Starting nanobody (VHH), numbered sequentially along the chain: QVQLVESGGGLVQTGGSLRLSCAASGRTSSSNTIGWFRQAPGKEREFVSSILWIGGITFYANSVKGRFTISRDNAKNTVYLQMNSLKAEDTAVYYCAASRRFGYNYYDESSFAYWGQGTQVTVSS

Target, heterocyst frequency control protein PatD from Cyanophyceae, possibly one domain of it: MSIDAFRQSYAALHQQLEQFQAIAVQDDPQWMRTSFARIQQDFQQIVQQFDAIDLPHPIPACQTEISKQLRLLGMDVMYLQAARLSTTADNRRSQLLDRVEMLKGFCETVLSAISAEPT

The site lies mostly on helices of the target. One stretch contributes Ala61, Cys62 and Glu65, and another contributes Glu101, Met102, Gly105, Phe106, Glu108, Thr109 and Ser112. His57 and Pro58 add a short loop. The surface is therefore mixed: greasy side chains such as Met102 and Phe106 sit among acids and a few small polar groups.

Structures and effects alike were computed from modelled interfaces; nothing here was measured, and whether any of these nanobodies binds is unknown. The starting design could not be placed on the target with confidence, so its contacts are not described. Each variant carried two mutations and was compared with the baseline, meaning the best design up to that point.

## Variant 1: positions 30 and 52

The mutations were serine 30 to arginine, in CDR1, and leucine 52 to tyrosine, in CDR2. Together they were predicted to boost binding greatly. In the new model, the binder's Tyr52 lay against the target's Phe106 and Thr109 and formed a hydrogen bond to Thr109. Arg30 held no steady contact. Tyrosine probably suited this spot because it offers both an aromatic ring and a polar hydroxyl, though the pair was not separated. Arg30 and Tyr52 entered the baseline.

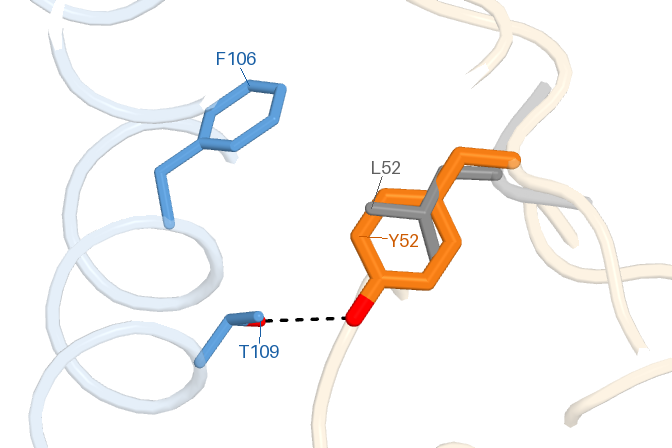
Leucine 52 to tyrosine, with target residues Phe106 and Thr109 in blue, the old side chain in gray and the new one in orange. Dashes in these pictures mark polar contacts in a single prediction; the discussion ignores those that don't recur across predictions.

## Variant 2: positions 54 and 103

Isoleucine 54 in CDR2 became alanine, and glycine 103 in CDR3 became isoleucine. This variant was predicted to boost binding, and both mutations were kept. The contacts do not explain why. Ile54 had been nestled against the target's Met102 and Phe106, whereas Ala54 made only slight contact with them and with Glu65. The backbone of Gly103 had hydrogen-bonded to Thr109, and Ile103 had no steady contact at all.

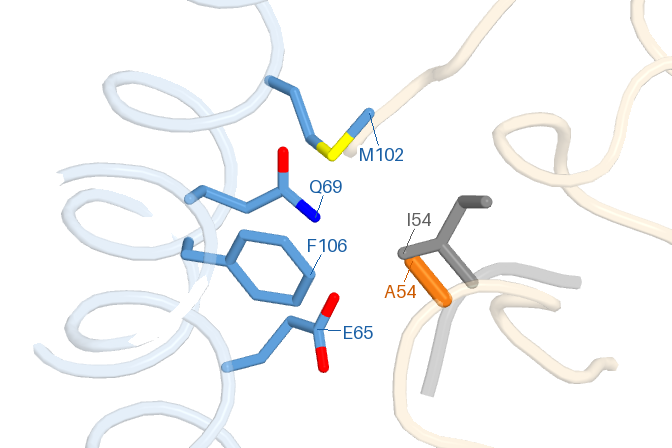
Isoleucine 54 to alanine, near target residues Glu65, Gln69, Met102 and Phe106.

## Variant 3: positions 52 and 104

Here the mutations were tyrosine 52 to lysine and, in CDR3, tyrosine 104 to phenylalanine. The pair was predicted to diminish binding severely, and the baseline stood. In the baseline, Tyr52 covered the target's Phe106 and Thr109 and hydrogen-bonded to Thr109, while Tyr104 rested on Gly105 and Glu108. The variant could not be placed reliably, so its own contacts are unknown. A likely factor is that lysine has no aromatic ring to set against Phe106.

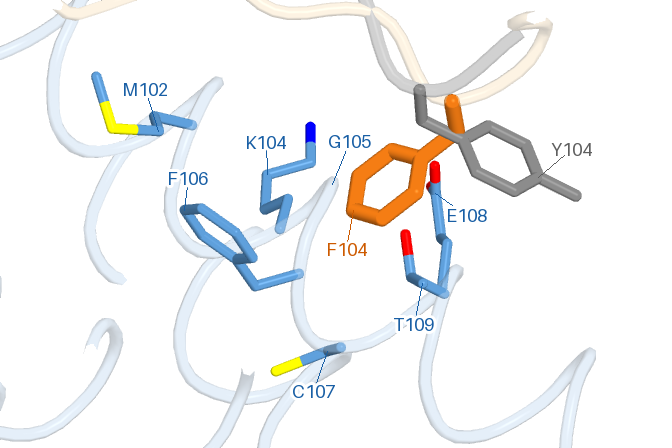
Tyrosine 104 to phenylalanine, laid onto the earlier design's pose, near target residues Gly105, Glu108 and Thr109.

## Variant 4: positions 57 and 101

Isoleucine 57 in CDR2 was changed to arginine, and arginine 101 in CDR3 to tyrosine. Binding was predicted to diminish severely, so neither mutation was kept. The baseline's Ile57 sat against the target's Ala61, Cys62 and Phe106, and its Arg101 formed a salt bridge with Asp98. Again no trustworthy placement emerged. The variant put a charge where a greasy side chain had been and removed one that had an acidic partner, and either change may have hurt.

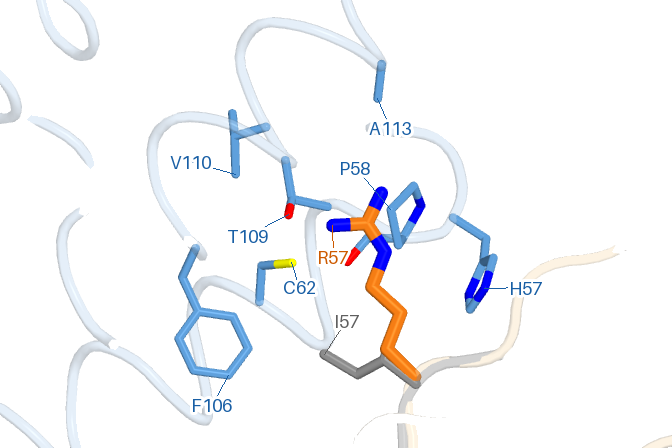
Isoleucine 57 to arginine, laid onto the earlier design's pose, near target residues Pro58, Cys62, Phe106 and Thr109.

## Variant 5: positions 57 and 59

This variant combined isoleucine 57 to glutamate with phenylalanine 59 to aspartate, both in CDR2. It was predicted to diminish binding by a wide margin, and the baseline was unchanged. Ile57 had its contacts with the target's Ala61, Cys62 and Phe106, and Phe59 leaned on Pro58 and Thr109. Two acids replaced two hydrophobic side chains, which probably left this largely nonpolar patch poorly matched. The model gave no dependable position for either one.

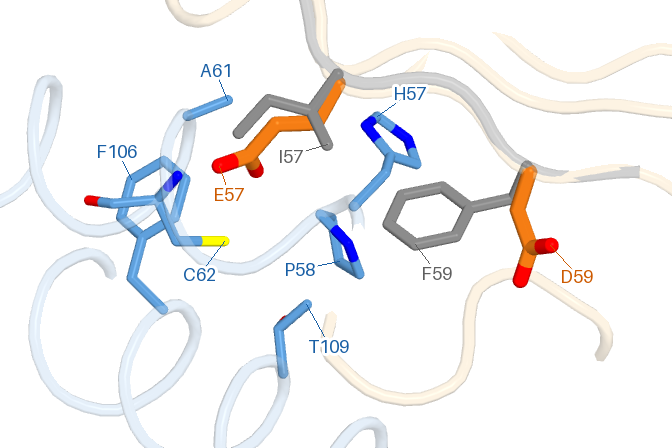
Isoleucine 57 to glutamate and phenylalanine 59 to aspartate, laid onto the earlier design's pose, near target residues Pro58, Ala61, Cys62, Phe106 and Thr109.

## Variant 6: positions 52 and 54

Tyrosine 52 became tryptophan and alanine 54 became histidine. The prediction was for much diminished binding, and the baseline kept Tyr52 and Ala54. Tryptophan preserves aromaticity but is larger than tyrosine and lacks its hydroxyl. Histidine is far bulkier than alanine, which only brushed the target's Glu65, Met102 and Phe106. Added size may have been the trouble, but with the binding pose left uncertain, the two mutations cannot be told apart.

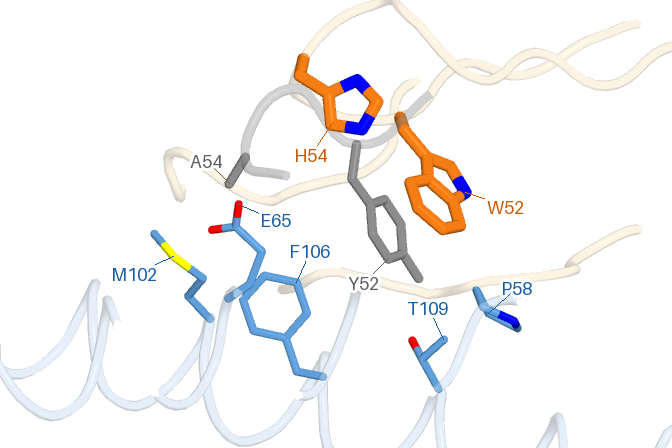
Tyrosine 52 to tryptophan and alanine 54 to histidine, near target residues Glu65, Met102, Phe106 and Thr109.

## Variant 7: positions 102 and 104

In CDR3, phenylalanine 102 was changed to methionine and tyrosine 104 to phenylalanine. Predicted binding was essentially unchanged, and the baseline was retained. Met102 of the binder kept all the contacts of Phe102, with the target's Met102, Gly105 and Phe106. Phe104 still touched Glu108 and exchanged Gly105 for Thr109. Elsewhere, Ala54 settled more firmly on Met102 and Phe106, while Phe59 lost Thr109 and Arg101 lost its salt bridge with Asp98. Swapping one large hydrophobic side chain for another probably preserved the fit at position 102.

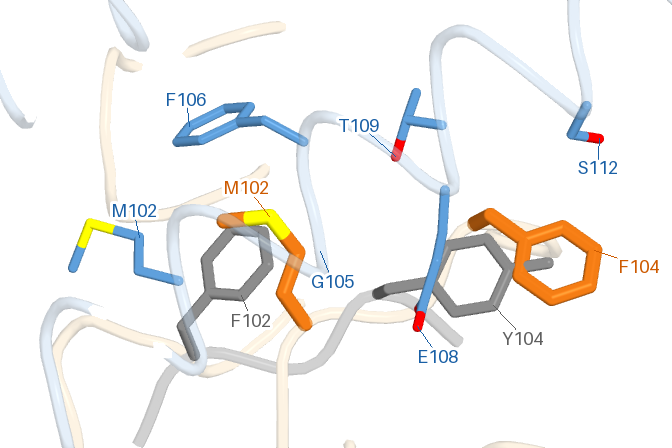
Phenylalanine 102 to methionine and tyrosine 104 to phenylalanine, near target residues Met102, Gly105, Phe106, Glu108 and Thr109.

## Variant 8: positions 59 and 102

The mutations were phenylalanine 59 to leucine and phenylalanine 102 to valine. They were predicted to diminish binding strongly, and were not carried forward. Phe59 had touched the target's Pro58 and Thr109, and Phe102 had covered Met102, Gly105 and Phe106. Both replacements stayed hydrophobic but were smaller and not aromatic, so lost reach is a plausible reason. No confident model showed where they ended up.

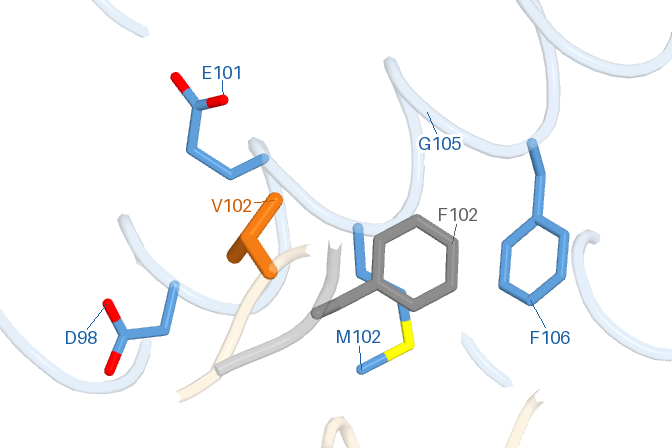
Phenylalanine 102 to valine, laid onto the earlier design's pose, near target residues Met102, Gly105 and Phe106.

## Variant 9: positions 31 and 55

Serine 31 in CDR1 became asparagine, and glycine 55 in CDR2 became serine. Despite their modest size, the changes were predicted to diminish binding greatly, and the baseline remained. Ser31 made light contact with the target's Met102, and Gly55 with Glu65. Both mutations added bulk, which may have been poorly tolerated at these spots, but the variant's uncertain pose leaves that unconfirmed.

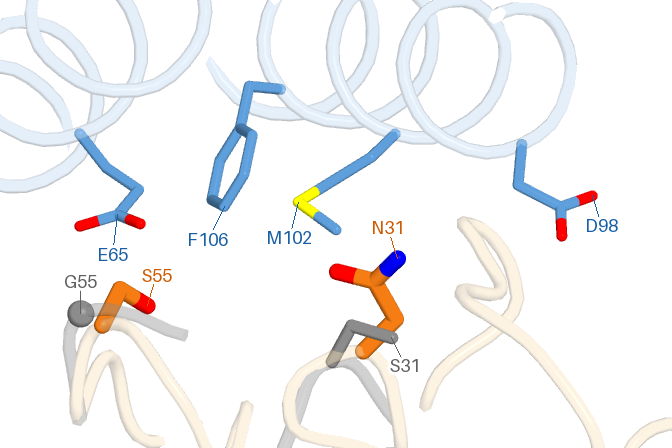
Serine 31 to asparagine and glycine 55 to serine, laid onto the earlier design's pose, near target residues Glu65, Met102 and Phe106.

## Variant 10: positions 57 and 104

Isoleucine 57 was changed to leucine, alongside tyrosine 104 to phenylalanine. The pair was predicted to diminish binding severely, leaving the baseline as it was. Phe104 had been tolerated in variant 7 beside a different partner, so suspicion falls on Leu57. Leucine matches isoleucine in size and greasiness but branches differently, and that shape may matter against the target's Ala61, Cys62 and Phe106. The new contacts could not be modelled confidently.

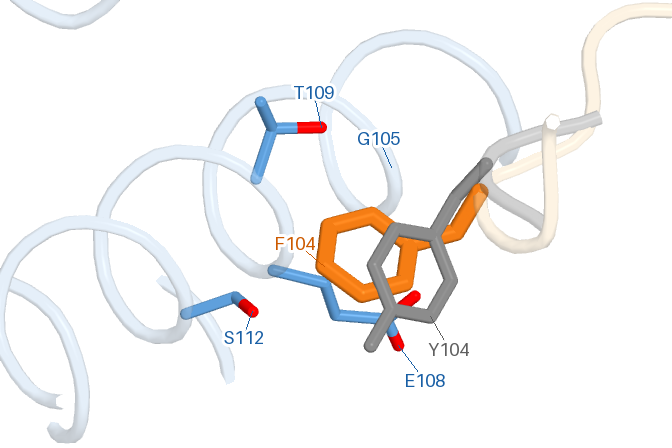
Tyrosine 104 to phenylalanine, laid onto the earlier design's pose, near target residues Gly105, Glu108, Thr109 and Ser112.

## Variant 11: positions 59 and 102

This time phenylalanine 59 became arginine and phenylalanine 102 became methionine. Much weaker binding was predicted, and both phenylalanines stayed in the baseline. Met102 had done no harm in variant 7, which points toward Arg59. A charged side chain there would replace the aromatic ring that met the target's Pro58 and Thr109, a probable mismatch. The variant itself had no reliable pose.

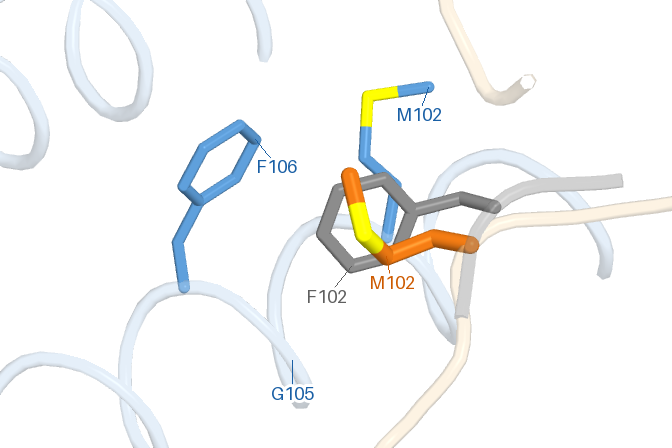
Phenylalanine 102 to methionine, laid onto the earlier design's pose, near target residues Met102, Gly105 and Phe106.

## Variant 12: positions 32 and 102

Asparagine 32 in CDR1 became alanine, and phenylalanine 102 became leucine. This pair was predicted to boost binding and joined the baseline. Position 32 had no steady contact before or after. Leu102 kept the target's Gly105 and Phe106 but gave up Met102, which Ala54 now covered together with Phe106. Arg101 moved its salt bridge from Asp98 to Glu108, while Phe59 lost Thr109 and Tyr104 lost Gly105. Leucine evidently remained greasy enough for Phe106, but the source of the gain is unclear.

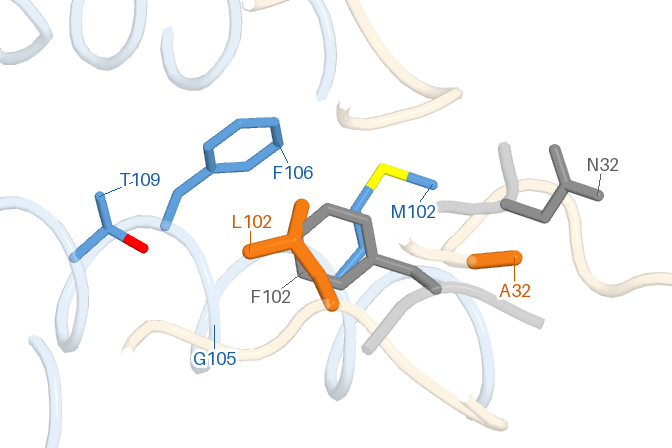
Asparagine 32 to alanine and phenylalanine 102 to leucine, near target residues Met102, Gly105, Phe106 and Thr109.

## Variant 13: positions 30 and 52

Arginine 30 was returned to serine, and tyrosine 52 became methionine. Binding was predicted to diminish greatly, so Arg30 and Tyr52 stayed. The binder's Met52 still touched the target's Thr109 but lost Phe106 and the hydrogen bond. Arg30 had been near the target's Arg99, a like charge, and Ser30 removed that clash while lightly touching Met102. The loss therefore more likely reflects Met52, which lacks both ring and hydroxyl.

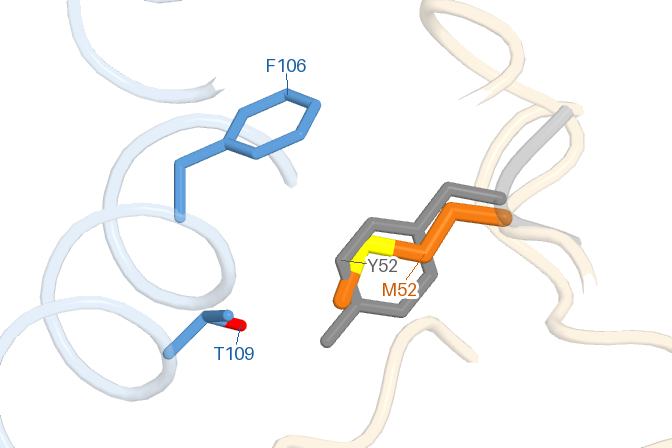
Tyrosine 52 to methionine, near target residues Phe106 and Thr109.

## Variant 14: positions 28 and 53

Threonine 28 in CDR1 became isoleucine, and tryptophan 53 in CDR2 became leucine. The variant was predicted to boost binding, and both mutations were carried forward. Neither position had a steady target contact before or after, and Arg101 even lost its salt bridge with Glu108. The contacts offer no explanation for the gain.

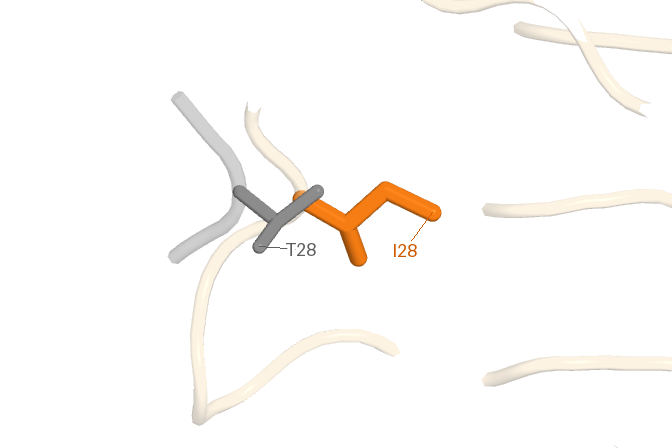
Threonine 28 to isoleucine, with no target residue close enough to be drawn.

## Variant 15: positions 57 and 104

Isoleucine 57 became leucine and tyrosine 104 also became leucine. This was predicted to diminish binding severely, and the baseline held. The binder settled in a different pose. Leu57 moved from the target's Ala61 and Cys62 to Met102, while Leu104 left Glu108, Thr109 and Ser112 for Ala61, Cys62, Glu65 and Phe106. Losing tyrosine's polar group beside Glu108, Thr109 and Ser112 may have contributed to the shift.

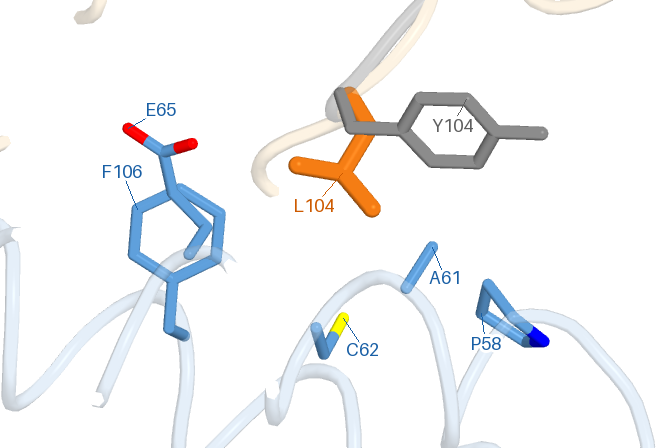
Tyrosine 104 to leucine, with the old binder laid onto the new pose, near target residues Pro58, Ala61, Cys62, Glu65 and Phe106.

## Variant 16: positions 31 and 55

The mutations were serine 31 to asparagine and glycine 55 to leucine. A large drop in binding was predicted, and neither was kept. Ser31 now sat firmly against the target's Met102, and Gly55 still grazed Glu65. Leucine would place a bulky, greasy group near that acid, a likely poor match, though Asn31 could equally be involved. The pose was too uncertain to decide.

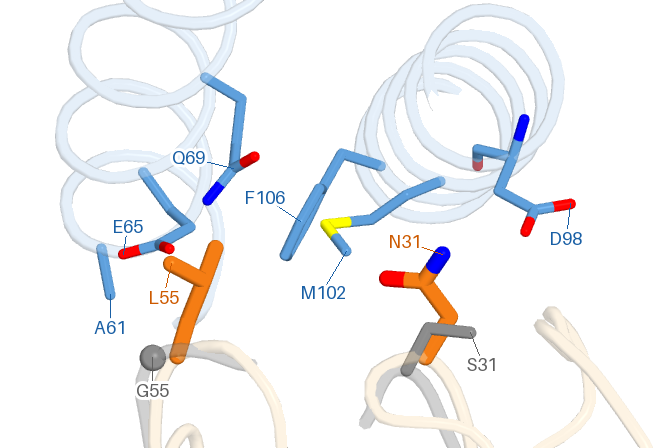
Serine 31 to asparagine and glycine 55 to leucine, laid onto the earlier design's pose, near target residues Glu65, Met102 and Phe106.

## Variant 17: positions 55 and 102

Glycine 55 became lysine, and leucine 102 became serine. The pair was predicted to diminish binding greatly, and the baseline was kept. Leu102 had lain against the target's Gly105 and Phe106; serine is small and polar, so it probably gave up much of that greasy contact. Lysine's charge could in principle have suited Glu65, yet no benefit appeared, and no reliable pose showed where it went.

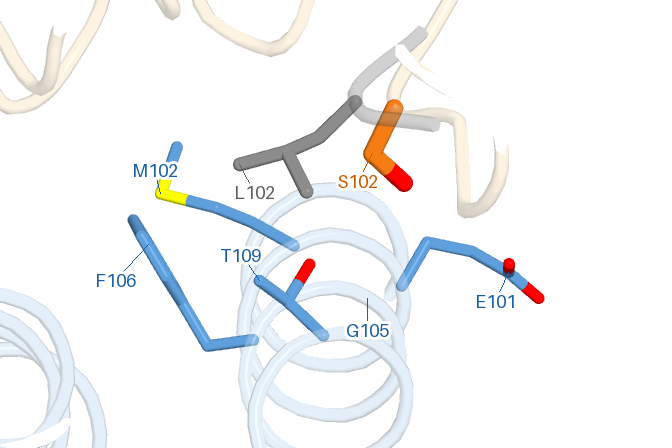
Leucine 102 to serine, laid onto the earlier design's pose, near target residues Met102, Gly105 and Phe106.

## The final design

The best design was variant 14, predicted to bind far better than the start and modelled with a confident interface: QVQLVESGGGLVQTGGSLRLSCAASGRISRSATIGWFRQAPGKEREFVSSIYLAGGITFYANSVKGRFTISRDNAKNTVYLQMNSLKAEDTAVYYCAASRRLIYNYYDESSFAYWGQGTQVTVSS

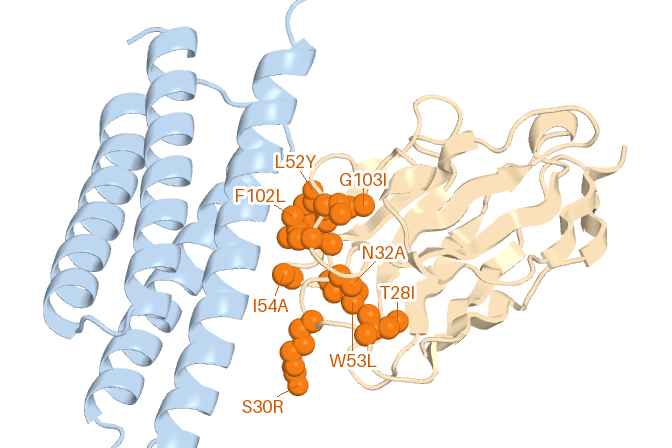
The whole final complex, with the target in pale blue, the binder in pale orange and the side chains that differ from the start as orange spheres.

## What this target wants from a binder

The predictions favor a greasy core with a few well-placed polar groups. Tyrosine at 52 is the clearest anchor, meeting the target's Phe106 and Thr109; lysine, tryptophan and methionine all fared much worse there, though each came with a second mutation. Isoleucine at 57 faces Ala61 and Cys62. Charged replacements failed in the predictions, and so did leucine, twice. Phenylalanine at 59 meets Pro58, and aspartate, arginine and leucine all accompanied large losses.

Position 102 calls for a sizable hydrophobic side chain against Gly105 and Phe106. Phenylalanine, methionine and leucine were all compatible with good predictions, while valine and serine appeared only in poor variants. At 104, tyrosine serves Glu108, Thr109 and Ser112; phenylalanine was tolerated once, but leucine came with a changed pose.

Small residues are favored at 31, 54 and 55, near Met102, Phe106 and Glu65, although no bulkier replacement was tested alone. Arginine at 101 suits the acidic surroundings: its partner shifted between models, ending at Glu101. The backbone of Thr58 also hydrogen-bonds to His57.

The mutations at 28, 32, 53 and 103 accompanied gains without steady contacts of their own, so they are better kept as observations than taught as rules. The same caution applies to arginine 30. Above all, the predictions advise against placing charge at 57 or 59, or trimming the side chains that cover Phe106.